The target was a cupin domain-containing protein from Pseudomonadota.

Target sequence: MSEPASTGSTSAPSAAASRTPGAKRAGPGEHLFELATVNHMLGGPDYSSANGSCVEGDRMIVALMRMPVGTGAEPHSHPNEQWIYLLEGACRATIAGKQLEAKAGSLLYIPADAVHAIKVTSDHDVVFFTVKDASHNLFGIKA

Starting minibinder sequence: SELIEILRQELEYYRNALRFASKAWDEEYDGDSDPEGQEIKEKAARRYAKAVAILEDALAELEQ

Structure prediction before any mutation:
């Protein structure tokens, strides 16, 4: 059931398992995923309230995530370059020291290794779609 | 059982939400004093704490 806790080095031939524990690996012949039902996992529990679904291909990791009202993601970083598209709600993002207000329809860009944080500011949950390159798994490093 | 599994997933969700709603914001990283946001956060934390208590009690009864 649970993936072995392996940090950092598992780049082998990619037949069956994702680099991110709990993520769905996009395998041969799989071209359509229903993100609402494909899986459910915490998106980085050391620093983030985000939870949702995650699918991992060879070079990209995608996730559909929800952050509850009153929560967010504490300052953290990761080697992955990241894009975040907000579908619902509003948040304040701090990225590389700059504060930005985002809402549904906004796209945030997080450069590789940039320290960033997110605070839900709407009176309802934030829902976002995110893409990371697969130079690392989904999880970041708390700052 | 399927019911226990569902309740455990909900408990994980609310415990994680409670943990983050209960933390003090680091003003150096947030750069902000926001009384309205603080009230929303505190209200959410109270709601999550109630949900956690209810789910913990339900699971304790079902697993006995």
């Amino acid at each position: 059931m649970s993936e072995p806790a392996s940090t950092g080095s598992t780049s082998a031939p990619s037949a069956a398992a994702s680099r991110t524990p709990g993520a769905k690996r996009a395998g041969p012949g799989e071209h359509l995923f229903e993100l609402a039902t494909v899986n459910h996992m915490l998106g980085g529990p050391d620093y983030s309230s985000a939870n949702g679904s995650c699918v991992e291909g060879d070079r990209m990791i995608v996730a559909l995530m929800r952050m509850p009202v009153g929560t967010g993601a504490e300052p953290h970083s990761h080697p992955n370059e990241q894009w975040i598209y907000l579908l619902e709600g509003a948040c304040r993002a701090t990225i590389a020291g700059k504060q930005l207000e985002a809402k549904a329809g906004s796209l945030l860009y997080i450069p590789a290794d940039a320290v960033h944080a997110i605070k839900v500011t709407s009176d309802h949950d934030v829902v976002f779609f995110t893409v990371k390159d697969a130079s690392h798994n989904l999880f970041g490093i708390k700052a | 059982s399927e019911l226990i599994e569902i309740l455990r997933q909900e408990l994980e969700y609310y415990r994680n939400a409670l943990r983050f709603a209960s933390k003090a914001w680091d003003e150096e990283y947030d750069g902000d004093s926001d009384p309205e946001g603080q009230e929303i956060k505190e209200k959410a934390a109270r709601r999550y704490a109630k949900a956690v208590a209810i789910l913990e009690d339900a699971l304790a009864e079902l697993e006995q």

All structures and binding effects described here came from computational prediction, not from laboratory measurement.

## Design 1: I40F/K41N

With I40F/K41N applied to helix 2, predicted binding was reduced. Binder Phe40 gained packing against target Val69 and Gly70, but the shorter Asn41 lost lysine's hydrogen bond to the Gly70 backbone. A salt bridge from binder Asp34 to target Lys119 also disappeared. These losses may have outweighed the added packing, and the starting sequence remained the working design.

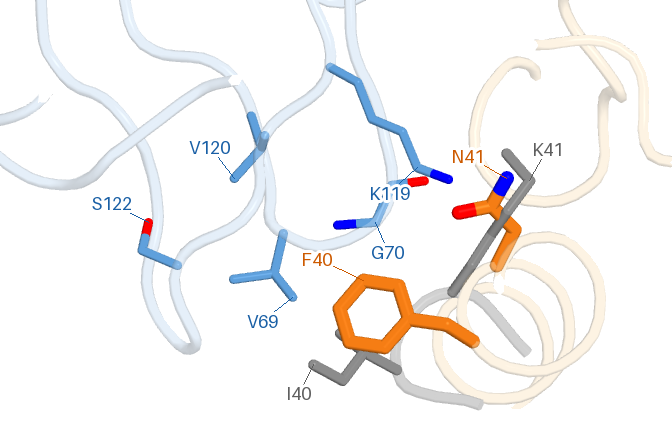
I40F/K41N near target Val69, Gly70 and Lys119, with old side chains gray, new ones orange and target residues blue. Dashes in these pictures mark polar contacts in a single prediction; only those that persist from model to model count as bonds in the text.

## Design 2: R47Y

R47Y left predicted affinity about as it was. Arg47, on binder helix 2, had only grazed target Val69, and tyrosine found no lasting partner, so little was lost or gained. The mutation was not kept.

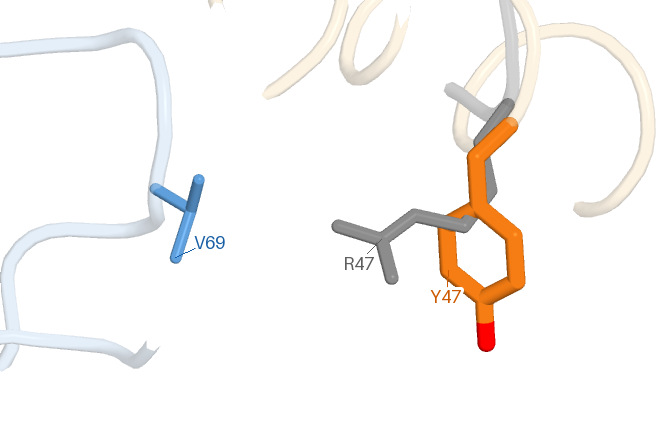
R47Y beside target Val69.

## Design 3: Q9R/Y13I/F20S

Introduced into helix 1, Q9R/Y13I/F20S produced a gain in modelled binding, and all three were carried forward. Binder Arg9 still lay against target His40, while Ile13 kept target Asn51 but let go of Pro68. Binder Ser20 gave up the ring's contacts with target Tyr47, Ser48 and Ser49, stayed against Thr71 and hydrogen-bonded to the Gly72 backbone. A small hydroxyl may suit that loop, though no mutation was tested alone. The gain came despite losing the binder's Asp34 salt bridge and Lys41 hydrogen bond.

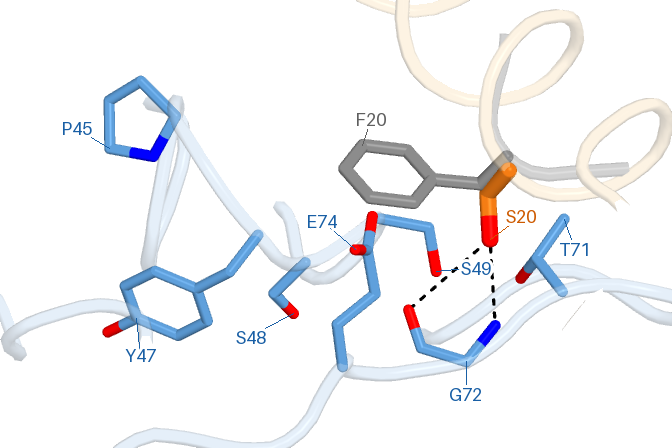
F20S among target Tyr47, Ser48, Ser49, Thr71 and Gly72.

## Design 4: I13Q/N16Y

For I13Q/N16Y, computed binding was lower, and the pair was dropped. Binder Gln13 touched target Leu42 as well as Asn51. Binder Tyr16 traded asparagine's Leu42 contact and Ser48 backbone hydrogen bond for packing along target Tyr47 to Ser49 and hydrogen bonds to the Tyr47 backbone and Glu74. These richer contacts did not explain the decline.

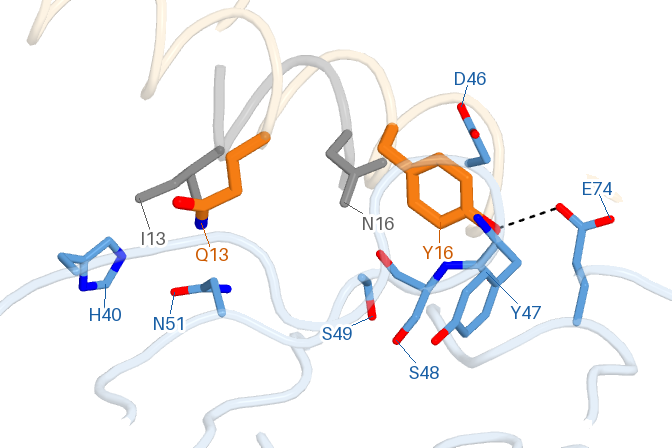
I13Q/N16Y near target Tyr47, Ser48, Asn51 and Glu74.

## Design 5: E12D/A17K/A44T

Prediction placed E12D/A17K/A44T far below the working design, which was retained. Binder Glu12, Ala17 and Ala44 had rested on target Leu42, Pro68 and Val69, respectively, and the variant could not be positioned reliably. Larger, more polar replacements for the alanines may have fitted poorly against this nonpolar surface, but the three effects could not be separated.

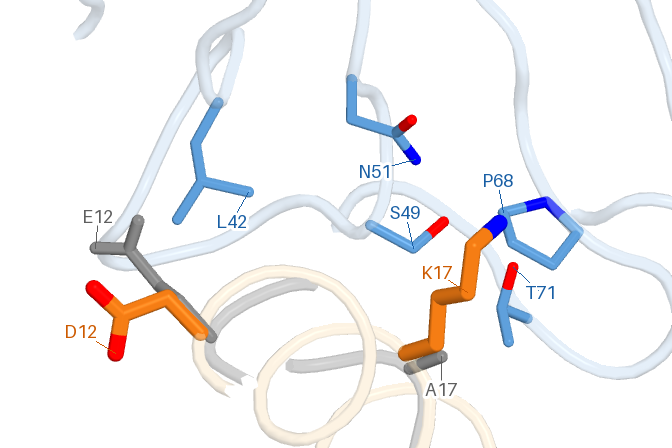
E12D/A17K laid onto the earlier pose, near target Leu42 and Pro68.

## Design 6: Y29F

The takeaway for Y29F was that predicted binding held roughly steady. Without its hydroxyl, this binder loop ring moved from target Pro75, Thr94 and Ala117 to Arg92 and Lys119, apparently an even trade. The working design was unchanged.

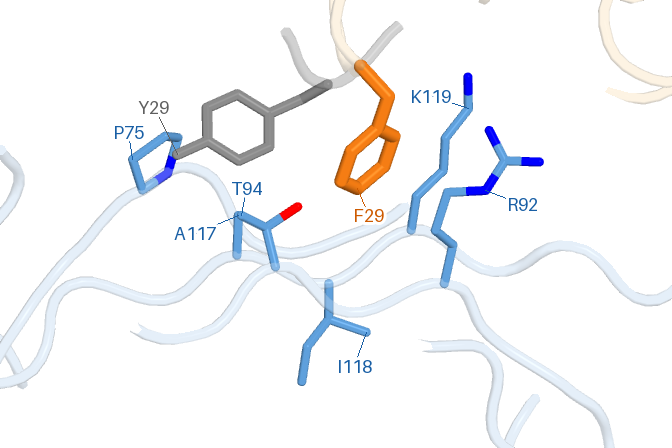
Y29F among target Pro75, Arg92, Thr94, Ala117 and Lys119.

## Design 7: Y29F/K41Q

With Y29F/K41Q applied, predicted binding was enhanced, and both were kept. Binder Phe29 lay against target Arg92, Ala117 and Lys119. Where binder Lys41 had only brushed target Gly70, Gln41 packed against it and hydrogen-bonded to target Lys119. Since Y29F alone had been neutral, K41Q appeared decisive, at least alongside Phe29, perhaps because a neutral amide suited the target's lysine better than another positive charge.

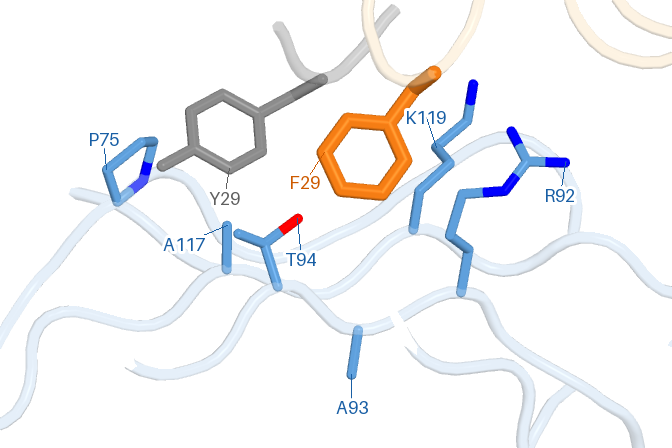
Y29F with target Arg92, Ala117 and Lys119.

## Design 8: W25L/A44M

W25L/A44M greatly weakened predicted affinity and was discarded, with no dependable binding arrangement emerging. Binder Trp25 had covered target Gly72, Ala73, Glu74 and Lys119, and binder Ala44 had sat against target Val69. Losing the broad ring, crowding the helix with methionine, or both could have been responsible.

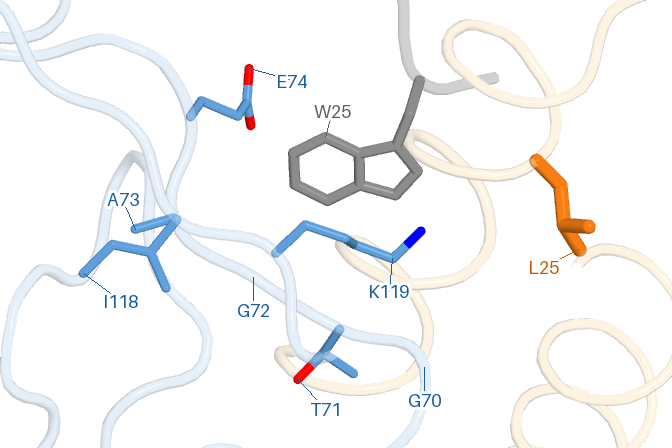
W25L laid onto the earlier pose, near target Gly72, Ala73, Glu74 and Lys119.

## Design 9: E28D/F29R

Introduced into the working design, E28D/F29R produced essentially no change in modelled binding and was not adopted. Binder Glu28 had skimmed target Thr94, and Phe29 had met target Arg92, Ala117 and Lys119. Neither replacement held a contact, which left the absence of a penalty unexplained.

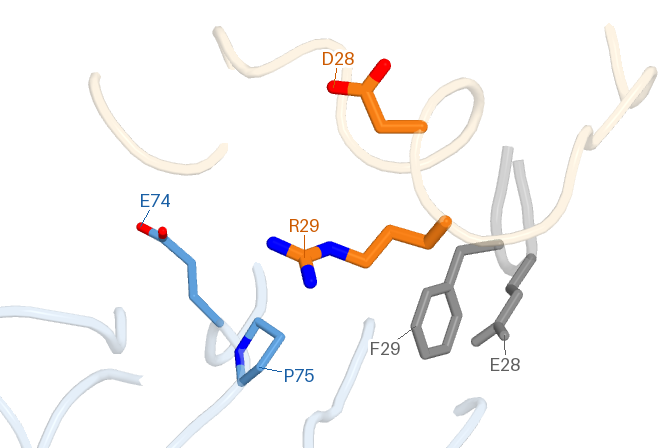
E28D/F29R near target Glu74 and Pro75, with the old binder laid onto the new pose.

## Design 10: E12Q/A17M/Y48N

For E12Q/A17M/Y48N, computed binding was far lower, and none was kept. Binder Gln12 lost target Leu42, while Met17 reached beyond target Pro68 to Ser49 and Asn51. Binder Asn48 preserved the hydrogen bond to the target's Val69 backbone but not the ring's packing on Pro68. The whole binder shifted and helix 1 changed partners, possibly to accommodate methionine.

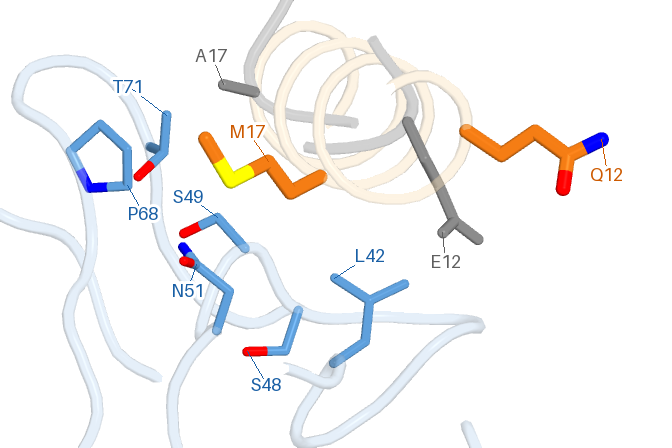
E12Q/A17M near target Leu42, Ser49, Asn51 and Pro68.

## Design 11: A21Q

Prediction placed A21Q far below the working design, so alanine stayed. Binder Ala21 had lightly touched target Gly70 and Thr71. Glutamine packed against both and hydrogen-bonded to the Val69 and Gly70 backbones, while binder Lys23 lost its packing on target Glu74. The contacts did not account for so large a fall, although the site may have been too tight for a long side chain.

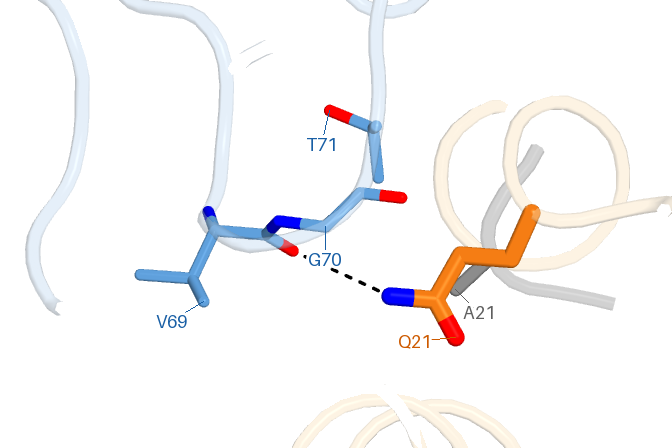
A21Q beside target Val69, Gly70 and Thr71.

## Design 12: I40A/R47E

The takeaway for I40A/R47E was that modelled binding deteriorated, and the pair was set aside. Both binder positions lost their faint contact with target Val69, and binder Phe29 came away from target Arg92. Position 47 had tolerated tyrosine, but that did not establish whether the new negative charge or the smaller residue at 40 was responsible.

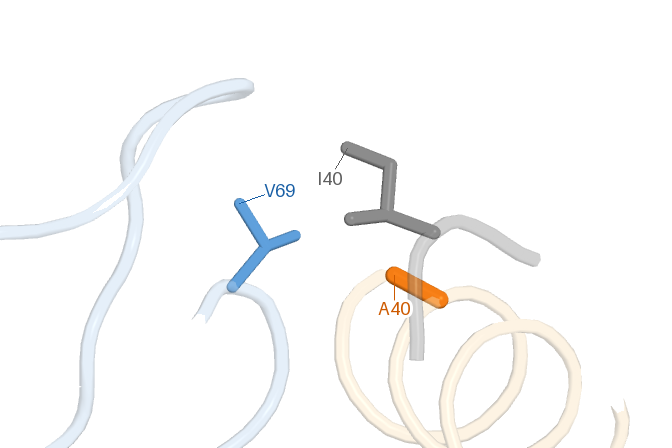
I40A beside target Val69.

## Design 13: Y48D

With Y48D applied, predicted binding was sharply reduced, and tyrosine was retained. Binder Tyr48 had leaned on target Pro68 and hydrogen-bonded to the Val69 backbone, whereas aspartate did neither. Aromatic rings pack well against proline, and a short, charged side chain was probably a poor match for this nonpolar patch.

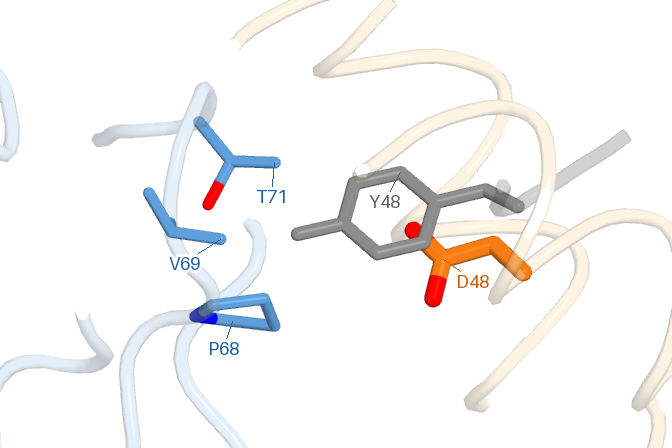
Y48D near target Pro68, Val69 and Thr71.

## Design 14: W25I

W25I left expected affinity roughly as it was and was not kept. Isoleucine lost all of tryptophan's contacts, and binder Phe29 left target Arg92 and Lys119. A new salt bridge from binder Glu28 to target Arg92 and a hydrogen bond from binder Gln41 to the target's Gly70 backbone may have compensated. This tolerance cast suspicion on A44M in design 8, although leucine and isoleucine need not behave alike.

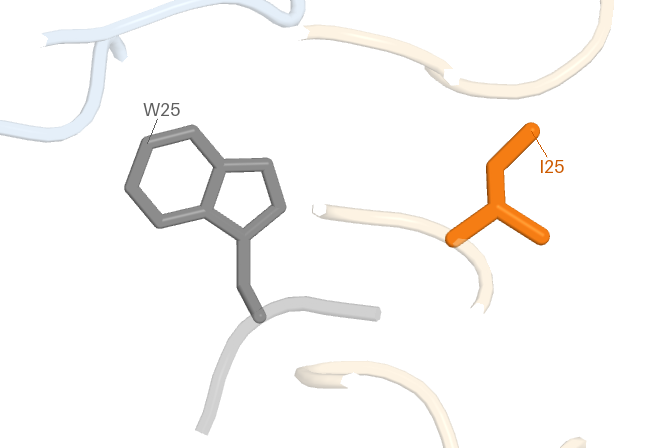
W25I, with the old binder laid onto the new pose.

## Design 15: E28I

Introduced into the working design, E28I produced a gain in predicted binding and was carried forward. Binder Glu28 had scarcely reached target Thr94, whereas isoleucine settled against target Pro75. A branched hydrocarbon on the nonpolar proline ring plausibly gave the binder's loop an extra foothold.

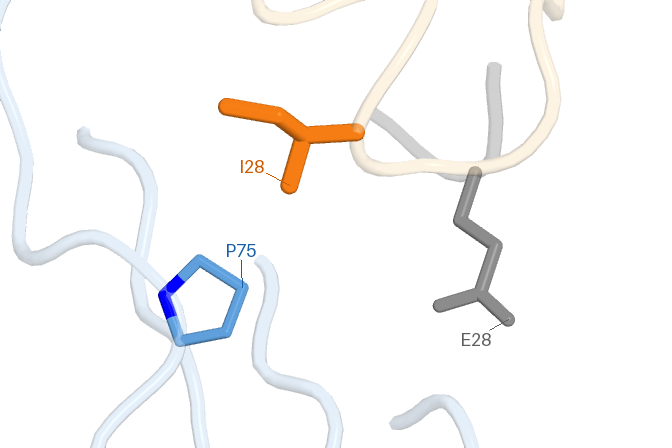
E28I beside target Pro75, with the old binder laid onto the new pose.

## Design 16: I40M

For I40M, computed binding was about steady. Binder Ile40 by now lay against target Asp123, and the longer methionine also reached Val69. Restraining a more flexible side chain may have offset that extra contact. Isoleucine stayed.

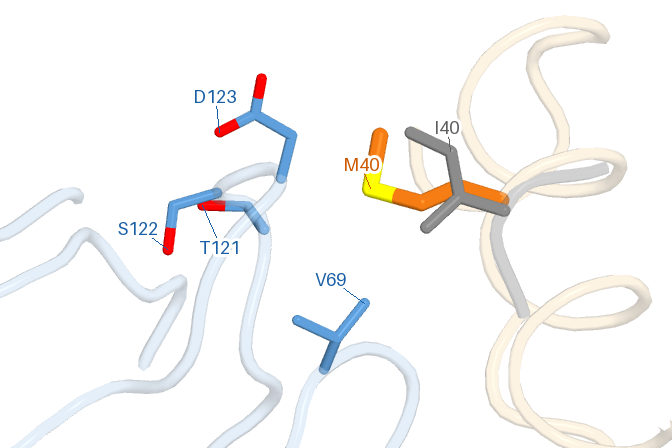
I40M near target Val69 and Asp123.

## Design 17: N16A/E27K/G37E

Prediction placed N16A/E27K/G37E above the working design, and all three were adopted. Binder Ala16 kept target Leu42 but lost the hydrogen bond to the Ser48 backbone, and position 27 had no stable contact before or after. Unlike glycine, binder Glu37 reached the target, forming a salt bridge with Arg92 and packing against Thr121. That charge pair was the most visible explanation, though it was not isolated, and alanine and glutamate also favor helices more than the residues they replaced.

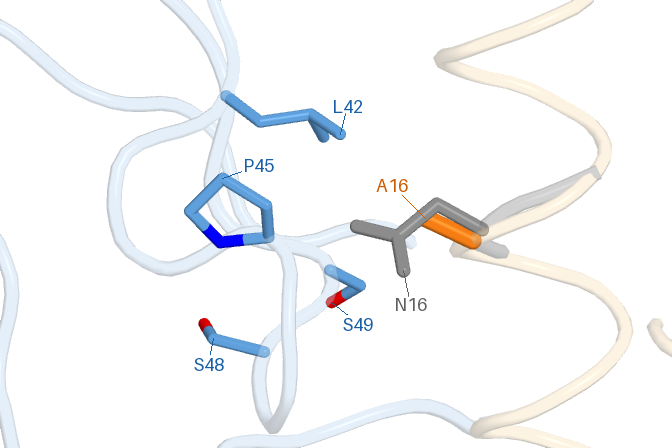
N16A near target Leu42, Pro45, Ser48 and Ser49.

## Design 18: F29K/E37Q/I40V

The takeaway for F29K/E37Q/I40V was that predicted binding deteriorated severely, and the set was rejected. Binder Lys29 lost phenylalanine's broad contact with the target strands carrying Arg92 and Lys119, Gln37 lost the salt bridge, and Val40 no longer reached target Asp123. Binder Trp25 also shed most of its packing. Because Phe29 had been replaceable in design 9, the fall probably reflected the combined losses or the ring's since-expanded role.

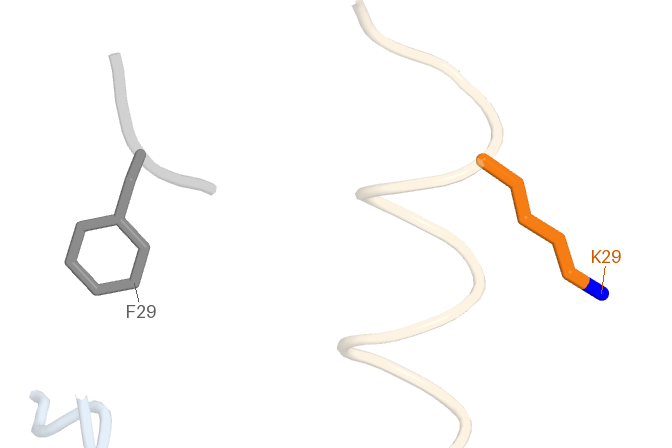
F29K, with the old binder laid onto the new pose.

## Design 19: Y48G

With Y48G applied, modelled binding was reduced, and the mutation was dropped. Glycine gave up packing on target Pro68 and Thr71 and the Val69 backbone hydrogen bond, and binder Glu37, Gln41 and Ala44 lost packing too. The penalty was milder than for Y48D in an earlier background, perhaps because glycine added no charge.

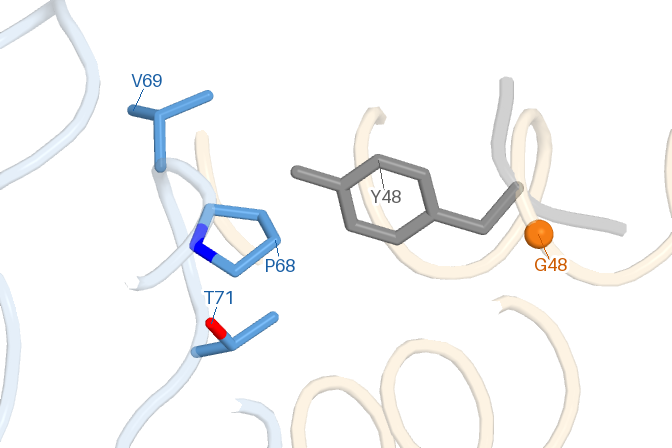
Y48G near target Pro68, Val69 and Thr71.

## The final design and the target's preferences

Design 17 was the best overall, carrying Q9R/Y13I/N16A/F20S/E27K/E28I/Y29F/G37E/K41Q. It was predicted to bind far better than the start, with a confidently modelled interface.

Final sequence: SELIEILRRELEIYRAALRSASKAWDKIFDGDSDPEEQEIQEKAARRYAKAVAILEDALAELEQ

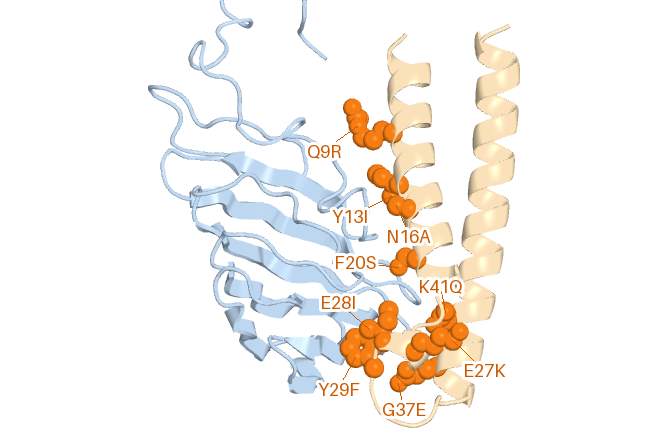
The final complex, with the target pale blue, the binder pale orange and side chains that differ from the start as orange spheres.

The predictions most clearly favored tyrosine at binder position 48 against target Pro68 and Val69, nonpolar isoleucine at 28 against target Pro75, and glutamine at 41 beside target Gly70 and Lys119. In combination, they also favored serine at 20 by the target's Gly72 backbone, glutamate at 37 opposite target Arg92, phenylalanine at 29 across the target strands, and modest nonpolar residues at 13 and 16.

They disfavored removing the ring at binder position 48 and placing glutamine at 21. Enlarging binder Ala17 or Ala44 and shrinking Ile40 also fared poorly, though only ever tested alongside other mutations, while positions 25 and 47 each tolerated a single substitution. Extra contacts alone did not ensure better predicted binding, and small side chains appeared safest where the helices lay close to the target loop from Pro68 to Thr71.